Point mutations in a nanobody directed at a bacterial NRDE family protein

Target, an NRDE family protein from bacteria: MCLISLNWRAHARYELVLVANRDEFHHRPTAAADWWADAPDVFGGRDLSQGGGWLAVSRQRRLAAVTNVRRMVQPDANAPSRGALVADFMRSTQSAAEFAKRLRGRADAYAGFNLLLYDGESLLYTTNHDGFHSERLTPGIHAVSNASLDTPWPKLVRLRDRMSSWTEQAQTDDAALFAALADDQIADDAALPDTGVGLELERLLSPAFIRGPQYGTRACSVIALSTDGTLQFSERRFGPGGSALGETRESFSTILRS

Starting nanobody (VHH), numbered sequentially rather than by an antibody scheme: QVQLQESGGGLVQAGDSLRLSCTTSGSTSNILAMGWFRQAPGEEREFGASIFFDGDTWYADSVKGRFTISRDNAKNTVYLQMNSLKAEDTAVYYCAADKLTSVDTGEFYKYWGQGTQVTVSS

Folding the sequences together gives this model.
Amino acid sequence: MCLISLNWRAHARYELVLVANRDEFHHRPTAAADWWADAPDVFGGRDLSQGGGWLAVSRQRRLAAVTNVRRMVQPDANAPSRGALVADFMRSTQSAAEFAKRLRGRADAYAGFNLLLYDGESLLYTTNHDGFHSERLTPGIHAVSNASLDTPWPKLVRLRDRMSSWTEQAQTDDAALFAALADDQIADDAALPDTGVGLELERLLSPAFIRGPQYGTRACSVIALSTDGTLQFSERRFGPGGSALGETRESFSTILRS
Amino acid sequence: QVQLQESGGGLVQAGDSLRLSCTTSGSTSNILAMGWFRQAPGEEREFGASIFFDGDTWYADSVKGRFTISRDNAKNTVYLQMNSLKAEDTAVYYCAADKLTSVDTGEFYKYWGQGTQVTVSS
């Protein structure tokens, strides 16, 4: 997962709206979003190499999403998969706060991550970047890419502004959200982050939608949890140069909390 | 240009472990991925494992759970830890790099090492 924006309790019709882009090498095998064979109440994409995920939801009204922190730093040689954090939360019954508390003692073993956890009551942001910390998100518009929460990379600002406009206009159509995720504008060099990967790679990675021949946006996802507990999950898939490869739409009722 | 040199190959018994190393030199900026490939006698070169610029990893099904790829940027070195070796793991192992270039060729893993022999005997 490389870019997320979300509307947390700031839309009259939705508890949560989350939009996300997954960028990856085109030759890396990834399953389309589906129900998990080993956790049949969990829906999302799977990393076929390690069995983890990057964005998942459940019938129990849970959600987890992870982004990697972009730095040229060596993690521990035996570092666990960051996608396993998504799977571990989605399989558990722990609150987001309990999960984050237990993660604190183990977080240094992982490469840099940002983790969003929804347990049906709270939406929590947890990171090991610049020291482990966790915070309950306040109602509003948030975004995260491959740095800390709300770090104003060009693609993050543009996507967050589009989410804000969508919310202010009280929209419910996901077409505008997918259009925001399809933004392929490369940032000016002066606006690029410096994460140590080099200028040409910073340019390639600068838009919300990446169209590289070797590496690019593989999935655009829109999740909408209505206040009545109905969840919609839409995923559009892409290949080299941004060629369309298909779409999955899923809708289901979740457990309502009183 | 990036240059790659493998080491750590040799003869081992089935069930043993072995660690391969790949040292990089020259320009290491704009590396998208580093990978290990292998070629058994009479076979085509096949993918084993890769590590991406952001630290994510990917493994072929034939080695998943037994092989681990890792990187030490201070030493400019990528490792392949191979556990529970089998006779079918016998191959020449190549280190490769996929680097962003100014010319879009569509090639994956443009830069290659010379290879190191791994032989697993019964």

All structures and outcomes here come from computational prediction, and none has been measured in an assay.

1. The first variant carries E107Y in CDR3, where the binder's Glu107 only grazes the target's Gln214. E107Y is worth a look because it is predicted to impair binding. The variant cannot be placed reliably on the target, and so light an original contact does not explain the loss. The starting design remains the running best.

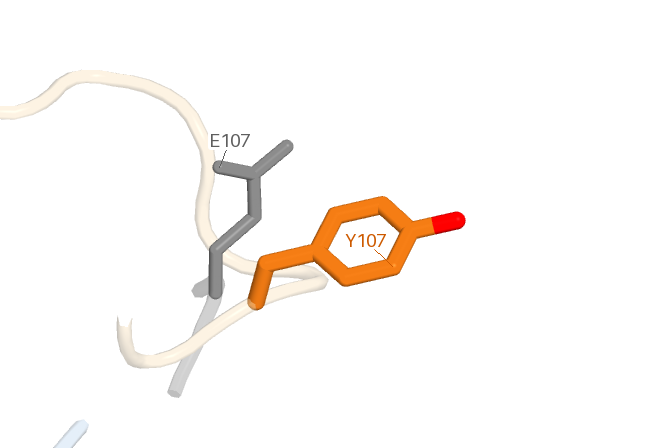
Close-up of E107Y, with no target residue near enough to be drawn; in the close-ups the old side chain is gray, the new one orange and target residues blue. The close-ups each come from a single predicted structure, whose polar contacts are dashed; the description keeps to bonds found in a majority of the models.

2. F52Y/F53W/D104T alters CDR2 and CDR3. The binder's Phe52 rests against target Phe25 and Arg28, and its Asp104 against target Pro213. Its Phe53 sits among target Arg70, Val197, Leu201, Leu205 and Tyr215. The predicted effect on target engagement is a reduction relative to the running best. No dependable complex emerges. Tryptophan may be too large for the mostly hydrophobic site around position 53, but any of the three mutations could be responsible. None is kept.

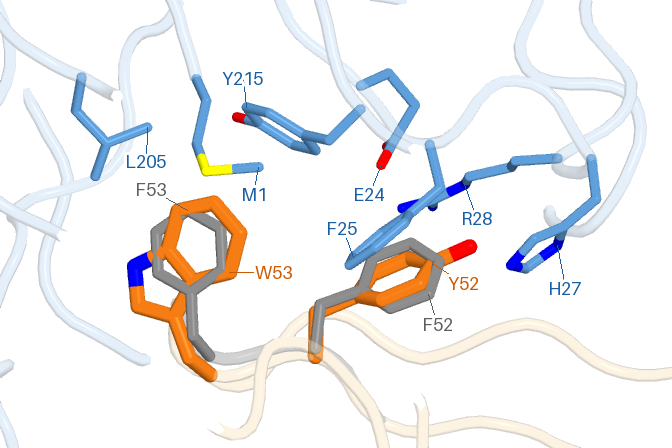
F53W and F52Y, shown with target residues including Glu24, Phe25, His27, Arg28, Leu205 and Tyr215.

3. G55I adds a branched side chain to CDR2, where the binder's Gly55 just reaches the target's Arg82. Swapping in G55I is expected to leave the nanobody a weaker binder. Its position on the target becomes uncertain. Glycine takes little room and permits backbone angles that isoleucine resists, so crowding or strain in the loop is a plausible cause. Gly55 stays.

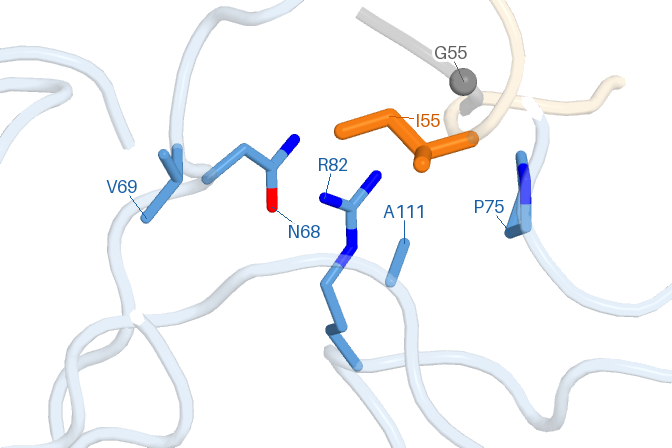
G55I laid onto the earlier design's pose, with target Asn68, Val69, Pro75, Arg82 and Ala111.

4. W58E replaces the binder's Trp58, a CDR2 residue lying against target His27, Arg28, Pro29 and Ser49. Given W58E, the model expects greatly improved binding. Glu58 accepts a hydrogen bond from target His27 and forms a salt bridge with target Arg28, which gives up its bridge to the binder's Asp56. Target Phe25 loses contact with the binder's Ala33 and gains it with Phe108. This polar, positively charged stretch of the target probably suits a small acid better than a bulky indole, although removing the tryptophan may matter as much as the new bonds. The variant becomes the running best.

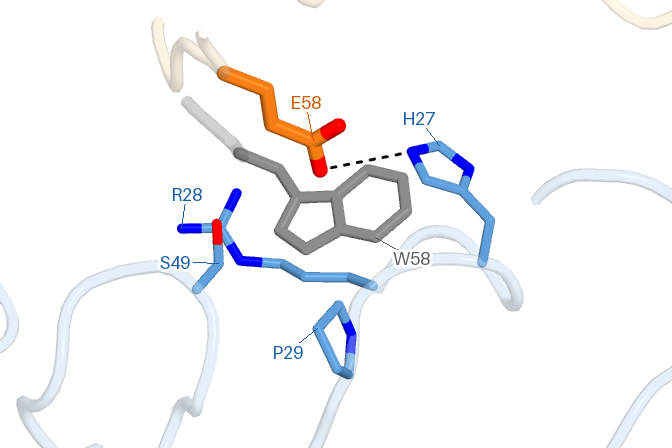
W58E beside target His27, Arg28, Pro29 and Ser49.

5. F52Y/D54N/D98G removes two acids and adds a hydroxyl to a ring. In the running best, Phe52 lies against target Phe25 and His27, the backbone of Asp54 hydrogen-bonds to target Arg82, and Asp98 of CDR3 brushes target Gln214. The combination is of interest because it is predicted to weaken binding. Tyr52 keeps the same partners, but Asn54 only skims target Tyr215 and Gly98 makes no lasting contact. Target Arg28 switches its salt bridge from the binder's Glu58 back to Asp56, while the binder's Phe53 and Phe108 lose target Arg70 and His27, respectively. A loosened grip around CDR2 may be the cause, though no single mutation can be blamed. The variant is set aside.

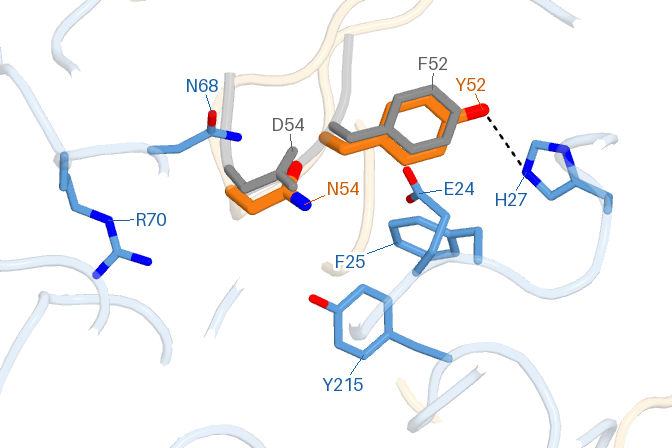
F52Y and D54N, with target Glu24, Phe25, His27, Asn68, Arg70 and Tyr215.

6. L32V/I51Y/G55A changes CDR1 and CDR2. The binder's Leu32 nestles against target Phe25, Leu201 and Gln214, its Ile51 has no persistent partner on the target, and its Gly55 lightly meets target Gln74 and Arg82. Modelled engagement falls far below that of the running best. The prediction settles on no trustworthy arrangement. Valine may be too short to fill the space leucine occupies, and the other two mutations may distort CDR2, but these effects cannot be separated. All three are dropped.

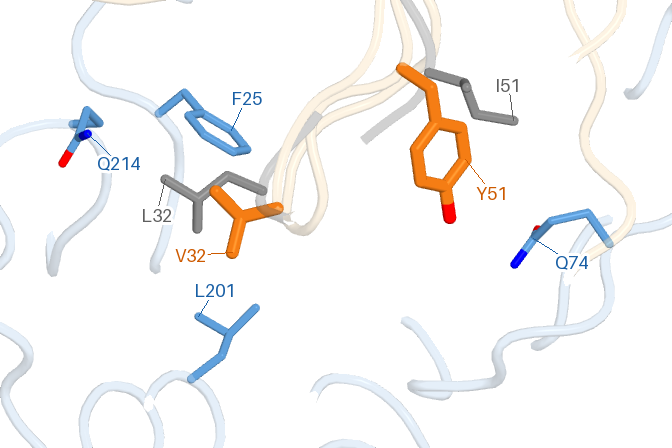
L32V and I51Y laid onto the earlier design's pose, with target Phe25, Gln74, Leu201 and Gln214.

7. In S29G/F53L/D54E, the binder's Ser29 of CDR1 starts at the fringe of target Val197 and Gly198. Its Phe53 is surrounded by target Phe25, Arg70, Val197, Leu201, Leu205 and Tyr215, and its Asp54 bonds through the backbone to target Arg82. Swapping in these three residues is predicted to give a much weaker binder. The variant finds no convincing fit. Leucine preserves hydrophobicity but lacks the flat ring, which may matter here, though the other mutations could also contribute. The running best is unchanged.

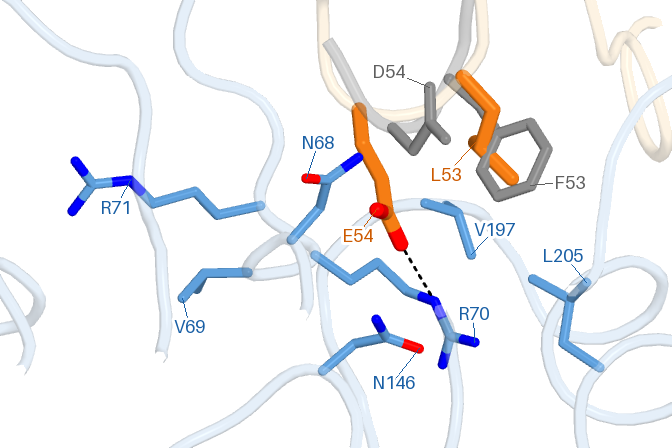
F53L and D54E, with target residues including Asn68, Arg70, Val197 and Leu205.

8. L32F enlarges the binder's Leu32, the CDR1 side chain that meets target Phe25, Leu201 and Gln214. Given L32F, the model expects sharply diminished binding. The complex is no longer predicted with confidence. Since this mutation stands alone, hydrophobicity is evidently not enough at position 32: the site probably fits leucine closely and cannot accommodate a rigid ring. Leu32 stays.

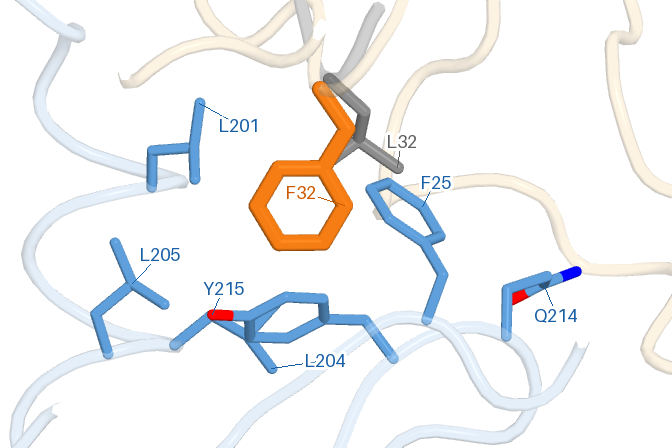
L32F among target Phe25, Leu201, Leu204, Leu205, Gln214 and Tyr215.

9. F108N puts a small polar residue in place of the binder's Phe108, a CDR3 ring lying against target Phe25, His27 and Gln214. F108N is instructive because it is predicted to leave binding about where it was. Asn108 makes no sustained contact with the target, so the ring's contacts appear to contribute little. A residue can sit in an interface without holding it together. With no gain, the mutation is not carried forward.

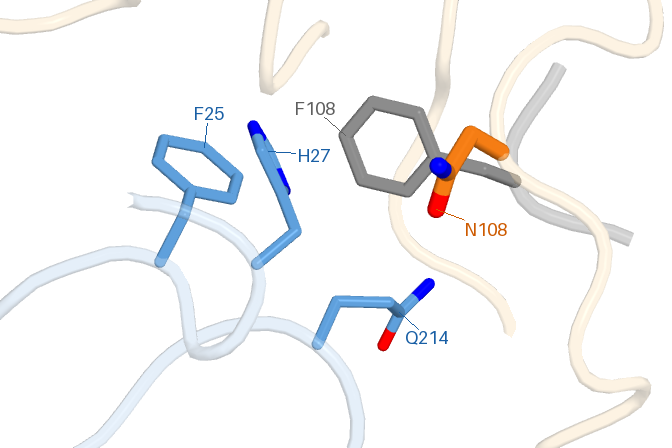
F108N beside target Phe25, His27 and Gln214.

10. T101S removes a methyl group from the binder's Thr101, a CDR3 residue with no regular target contact. Predicted engagement is comparable to that of the running best. Ser101 brushes target Pro213 and Gln214, and the binder's Ile51 comes to rest against target Gln74. These additions seem too peripheral to matter, and the running best keeps Thr101.

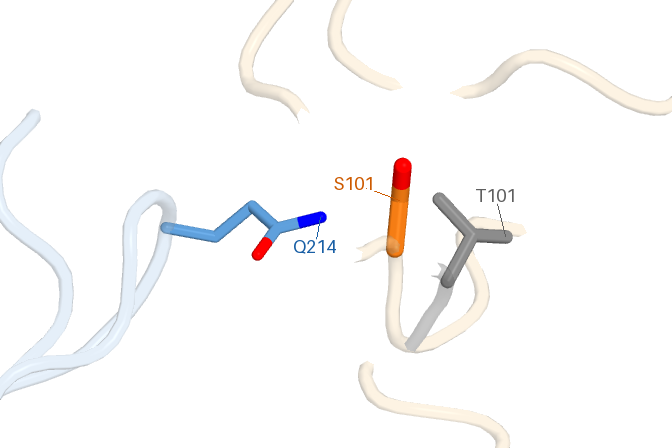
T101S with target Gln214.

11. G55H/E58M/K99Y alters both CDR2 and CDR3. The binder's Gly55 lies at the edge of target Gln74 and Arg82, its Glu58 bonds to target His27 and Arg28, and its Lys99 grazes target Gln214. Swapping in this set is expected to leave a far weaker binder. The nanobody shifts on the target. His55 leans on target Gln74 and Pro75, Met58 touches target Arg28 without a salt bridge, and Tyr99 has no stable partner. The binder's Ala33 regains target Phe25, but its Asn30 and Leu32 both lose target Leu201, and its Phe53 loses target Arg70. Bulk at position 55 and lost charge at 58 are both reasonable suspects, but neither is isolated. The variant is discarded.

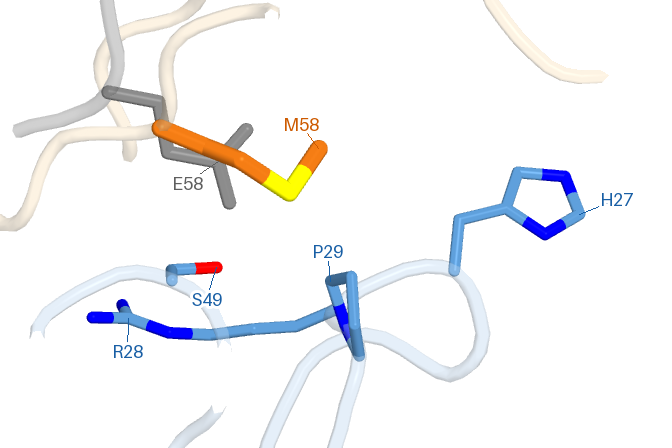
E58M with target His27, Arg28, Pro29 and Ser49.

12. F53I/D56N/T57Q lies wholly within CDR2. The binder's Phe53 fills the site lined by target Val197, Leu201, Leu205 and Tyr215. Its Asp56 forms a salt bridge with target Arg82 despite the nearby negative charge of target Glu24, and its Thr57 lightly touches target Arg28 and Gln50. Given these mutations, the model expects greatly diminished binding. No reliable docking arrangement remains. Losing the ring and the charge together could remove two anchors at once, though their shares are unknown. The variant is not kept.

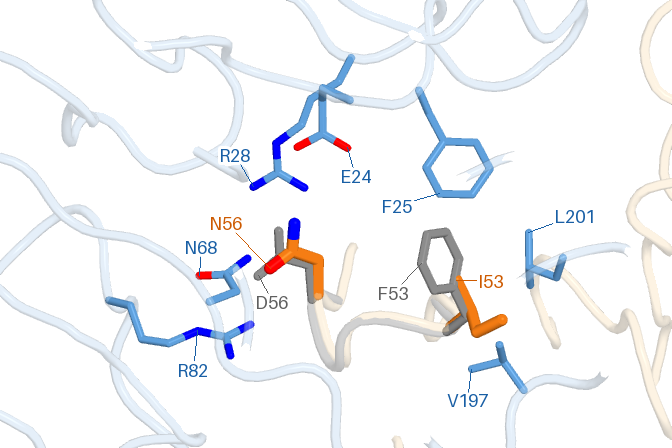
F53I and D56N laid onto the earlier design's pose, with target residues including Glu24, Arg82, Val197 and Leu201.

13. F52D/V103S/K110Q replaces the binder's Phe52, which rests on target Phe25 and His27, along with two CDR3 residues. Of these, Val103 has no consistent target contact and Lys110 just reaches target Gln214. This set is worth a look because it is predicted to improve binding. Asp52 still meets target Phe25, although it lies near the like charge of target Glu24. Ser103 skims target Pro213, and Gln110 stays at the edge of target Gln214. The binder's Ala33 gains contact with target Phe25 as Phe53 and Phe108 lose it, and the binder's Asp54 settles against target Asn68. The salt bridge between Glu58 and target Arg28 disappears, so it is apparently dispensable here. The contacts do not clearly explain the gain, and no one mutation can take the credit. All three enter the running best.

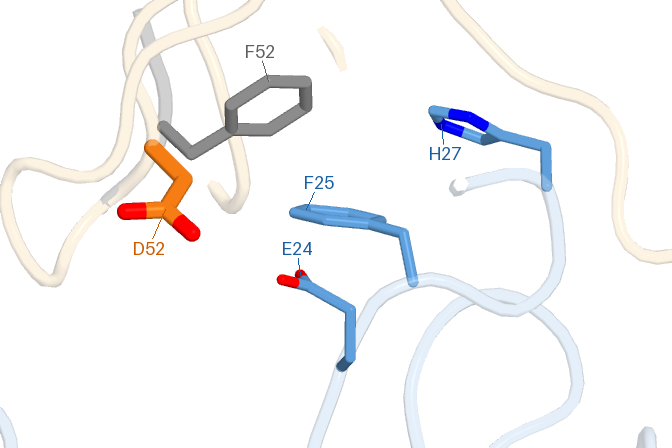
F52D beside target Glu24, Phe25 and His27.

14. N30H/A33D/Y59Q changes CDR1 and CDR2. The binder's Asn30 shares a backbone hydrogen bond with target Val197, lies against target Gly198 and Glu200, and bonds to the backbone of target Glu200 and Leu201. Its Ala33 touches target Phe25, and its Tyr59 brushes target Gln50. Computed engagement is greatly reduced relative to the running best. The binder's placement becomes unreliable. Histidine may fail to reproduce asparagine's bonds, or an acid at position 33 may sit poorly against the target's aromatic ring. None of the mutations is retained.

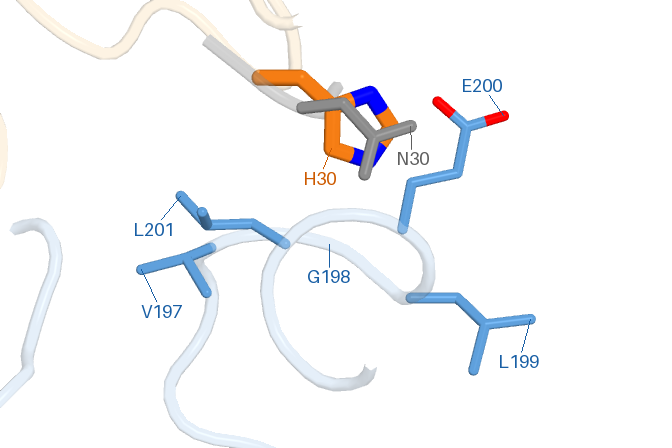
N30H with target Val197, Gly198, Leu199, Glu200 and Leu201.

15. D56L makes a CDR2 acid hydrophobic. The binder's Asp56 hydrogen-bonds to target Asn68 and pairs with target Arg82, close to target Glu24. Swapping in D56L is predicted to leave a much weaker binder. The nanobody moves, and Leu56 ends up against target Glu200. The binder's Thr57 loses its backbone bonds to target Arg28 and Gln50, and framework Lys64 loses its bond to the backbone of target Ser49. Asp56 probably fixes CDR2 in place, with polar bonds that outweigh any repulsion from target Glu24. It stays.

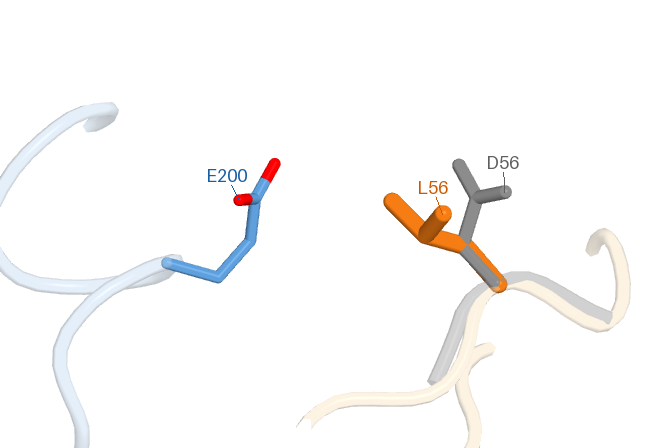
D56L with target Glu200, the old binder being laid onto the new pose.

16. T101S returns, now in a running best that carries F52D/V103S/K110Q and whose Thr101 grazes target Gln214. Given T101S, the model expects improved binding. Ser101 itself has no enduring target contact. Elsewhere, the binder's Asn30 and Asp54 gain hydrogen bonds to the backbone of target Leu199 and Met1, respectively, and its Thr57 gains one to target Gln50. The binder's Leu32 and Lys99 lose their contacts with target Gln214. The benefit is probably indirect, perhaps a small resettling of the loops. Since the same mutation made little difference in variant 10, its value seems to depend on the surrounding sequence. This variant becomes the running best.

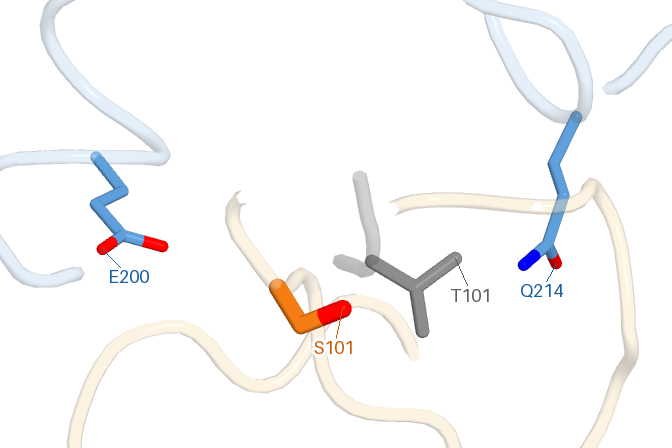
T101S with target Glu200 and Gln214.

17. N30R introduces a long, positive side chain into CDR1. The binder's Asn30 lies against target Gly198 and Glu200 and hydrogen-bonds to the backbone of target Val197, Leu199, Glu200 and Leu201. N30R deserves attention because it is predicted to impair binding severely. Arg30 forms a salt bridge with target Glu200, but the bonds from position 30 to the target backbone vanish. The binder's Ser29 gains a bond to target Glu200, and its Leu32 and Lys99 regain target Gln214. Meanwhile its Asp54, Thr57 and Leu100 lose contacts with target Met1, Arg28 and Glu200, respectively. Asparagine's short amide probably caps the exposed backbone at the start of the target helix, a job that a charge pair cannot replace. Asn30 stays.

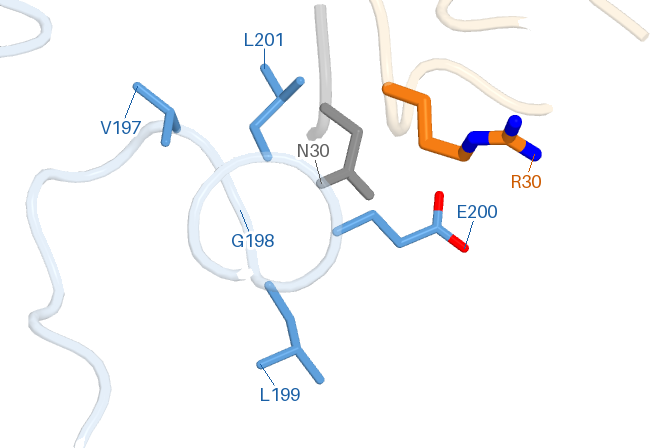
N30R with target Val197, Gly198, Leu199, Glu200 and Leu201.

The best design overall is variant 16, which carries F52D/W58E/T101S/V103S/K110Q. It is predicted to bind far better than the starting nanobody, and its interface is modelled with confidence.

Final sequence: QVQLQESGGGLVQAGDSLRLSCTTSGSTSNILAMGWFRQAPGEEREFGASIDFDGDTEYADSVKGRFTISRDNAKNTVYLQMNSLKAEDTAVYYCAADKLSSSDTGEFYQYWGQGTQVTVSS

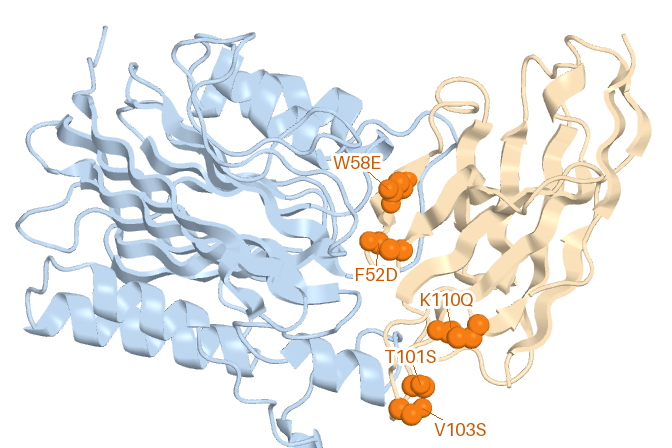
The whole final complex, with the target pale blue, the binder pale orange and the side chains that differ from the start as orange spheres.

On this target, the predictions favor a closely fitted hydrophobic core held between polar anchors. The core is the binder's Leu32, Phe53 and Leu100, which together cover target Phe25, Val197, Leu201, Leu204, Leu205 and Tyr215. Position 32 favors leucine over an aromatic ring. Phenylalanine is the safest choice at 53, although its replacements appear only in combinations, and Leu100 is never varied. The anchors are the binder's Asn30, whose short amide meets the target backbone from Leu199 to Leu201, and its Asp56, whose carboxylate meets target Asn68 and Arg82. The binder's Asp54 and Thr57 add supporting hydrogen bonds.

At binder position 58, the predictions prefer glutamate to tryptophan, even though Glu58 has no firm target contact in the final model. Serine at 101 helps in the later background, and Asp52, Ser103 and Gln110 are supported only as a group. The ring at 108 appears dispensable where it is tested. The changes to avoid are a side chain in place of Gly55, a ring at 32, tyrosine at 107, a hydrophobic residue at 56, and trading the hydrogen bonds of Asn30 for a salt bridge.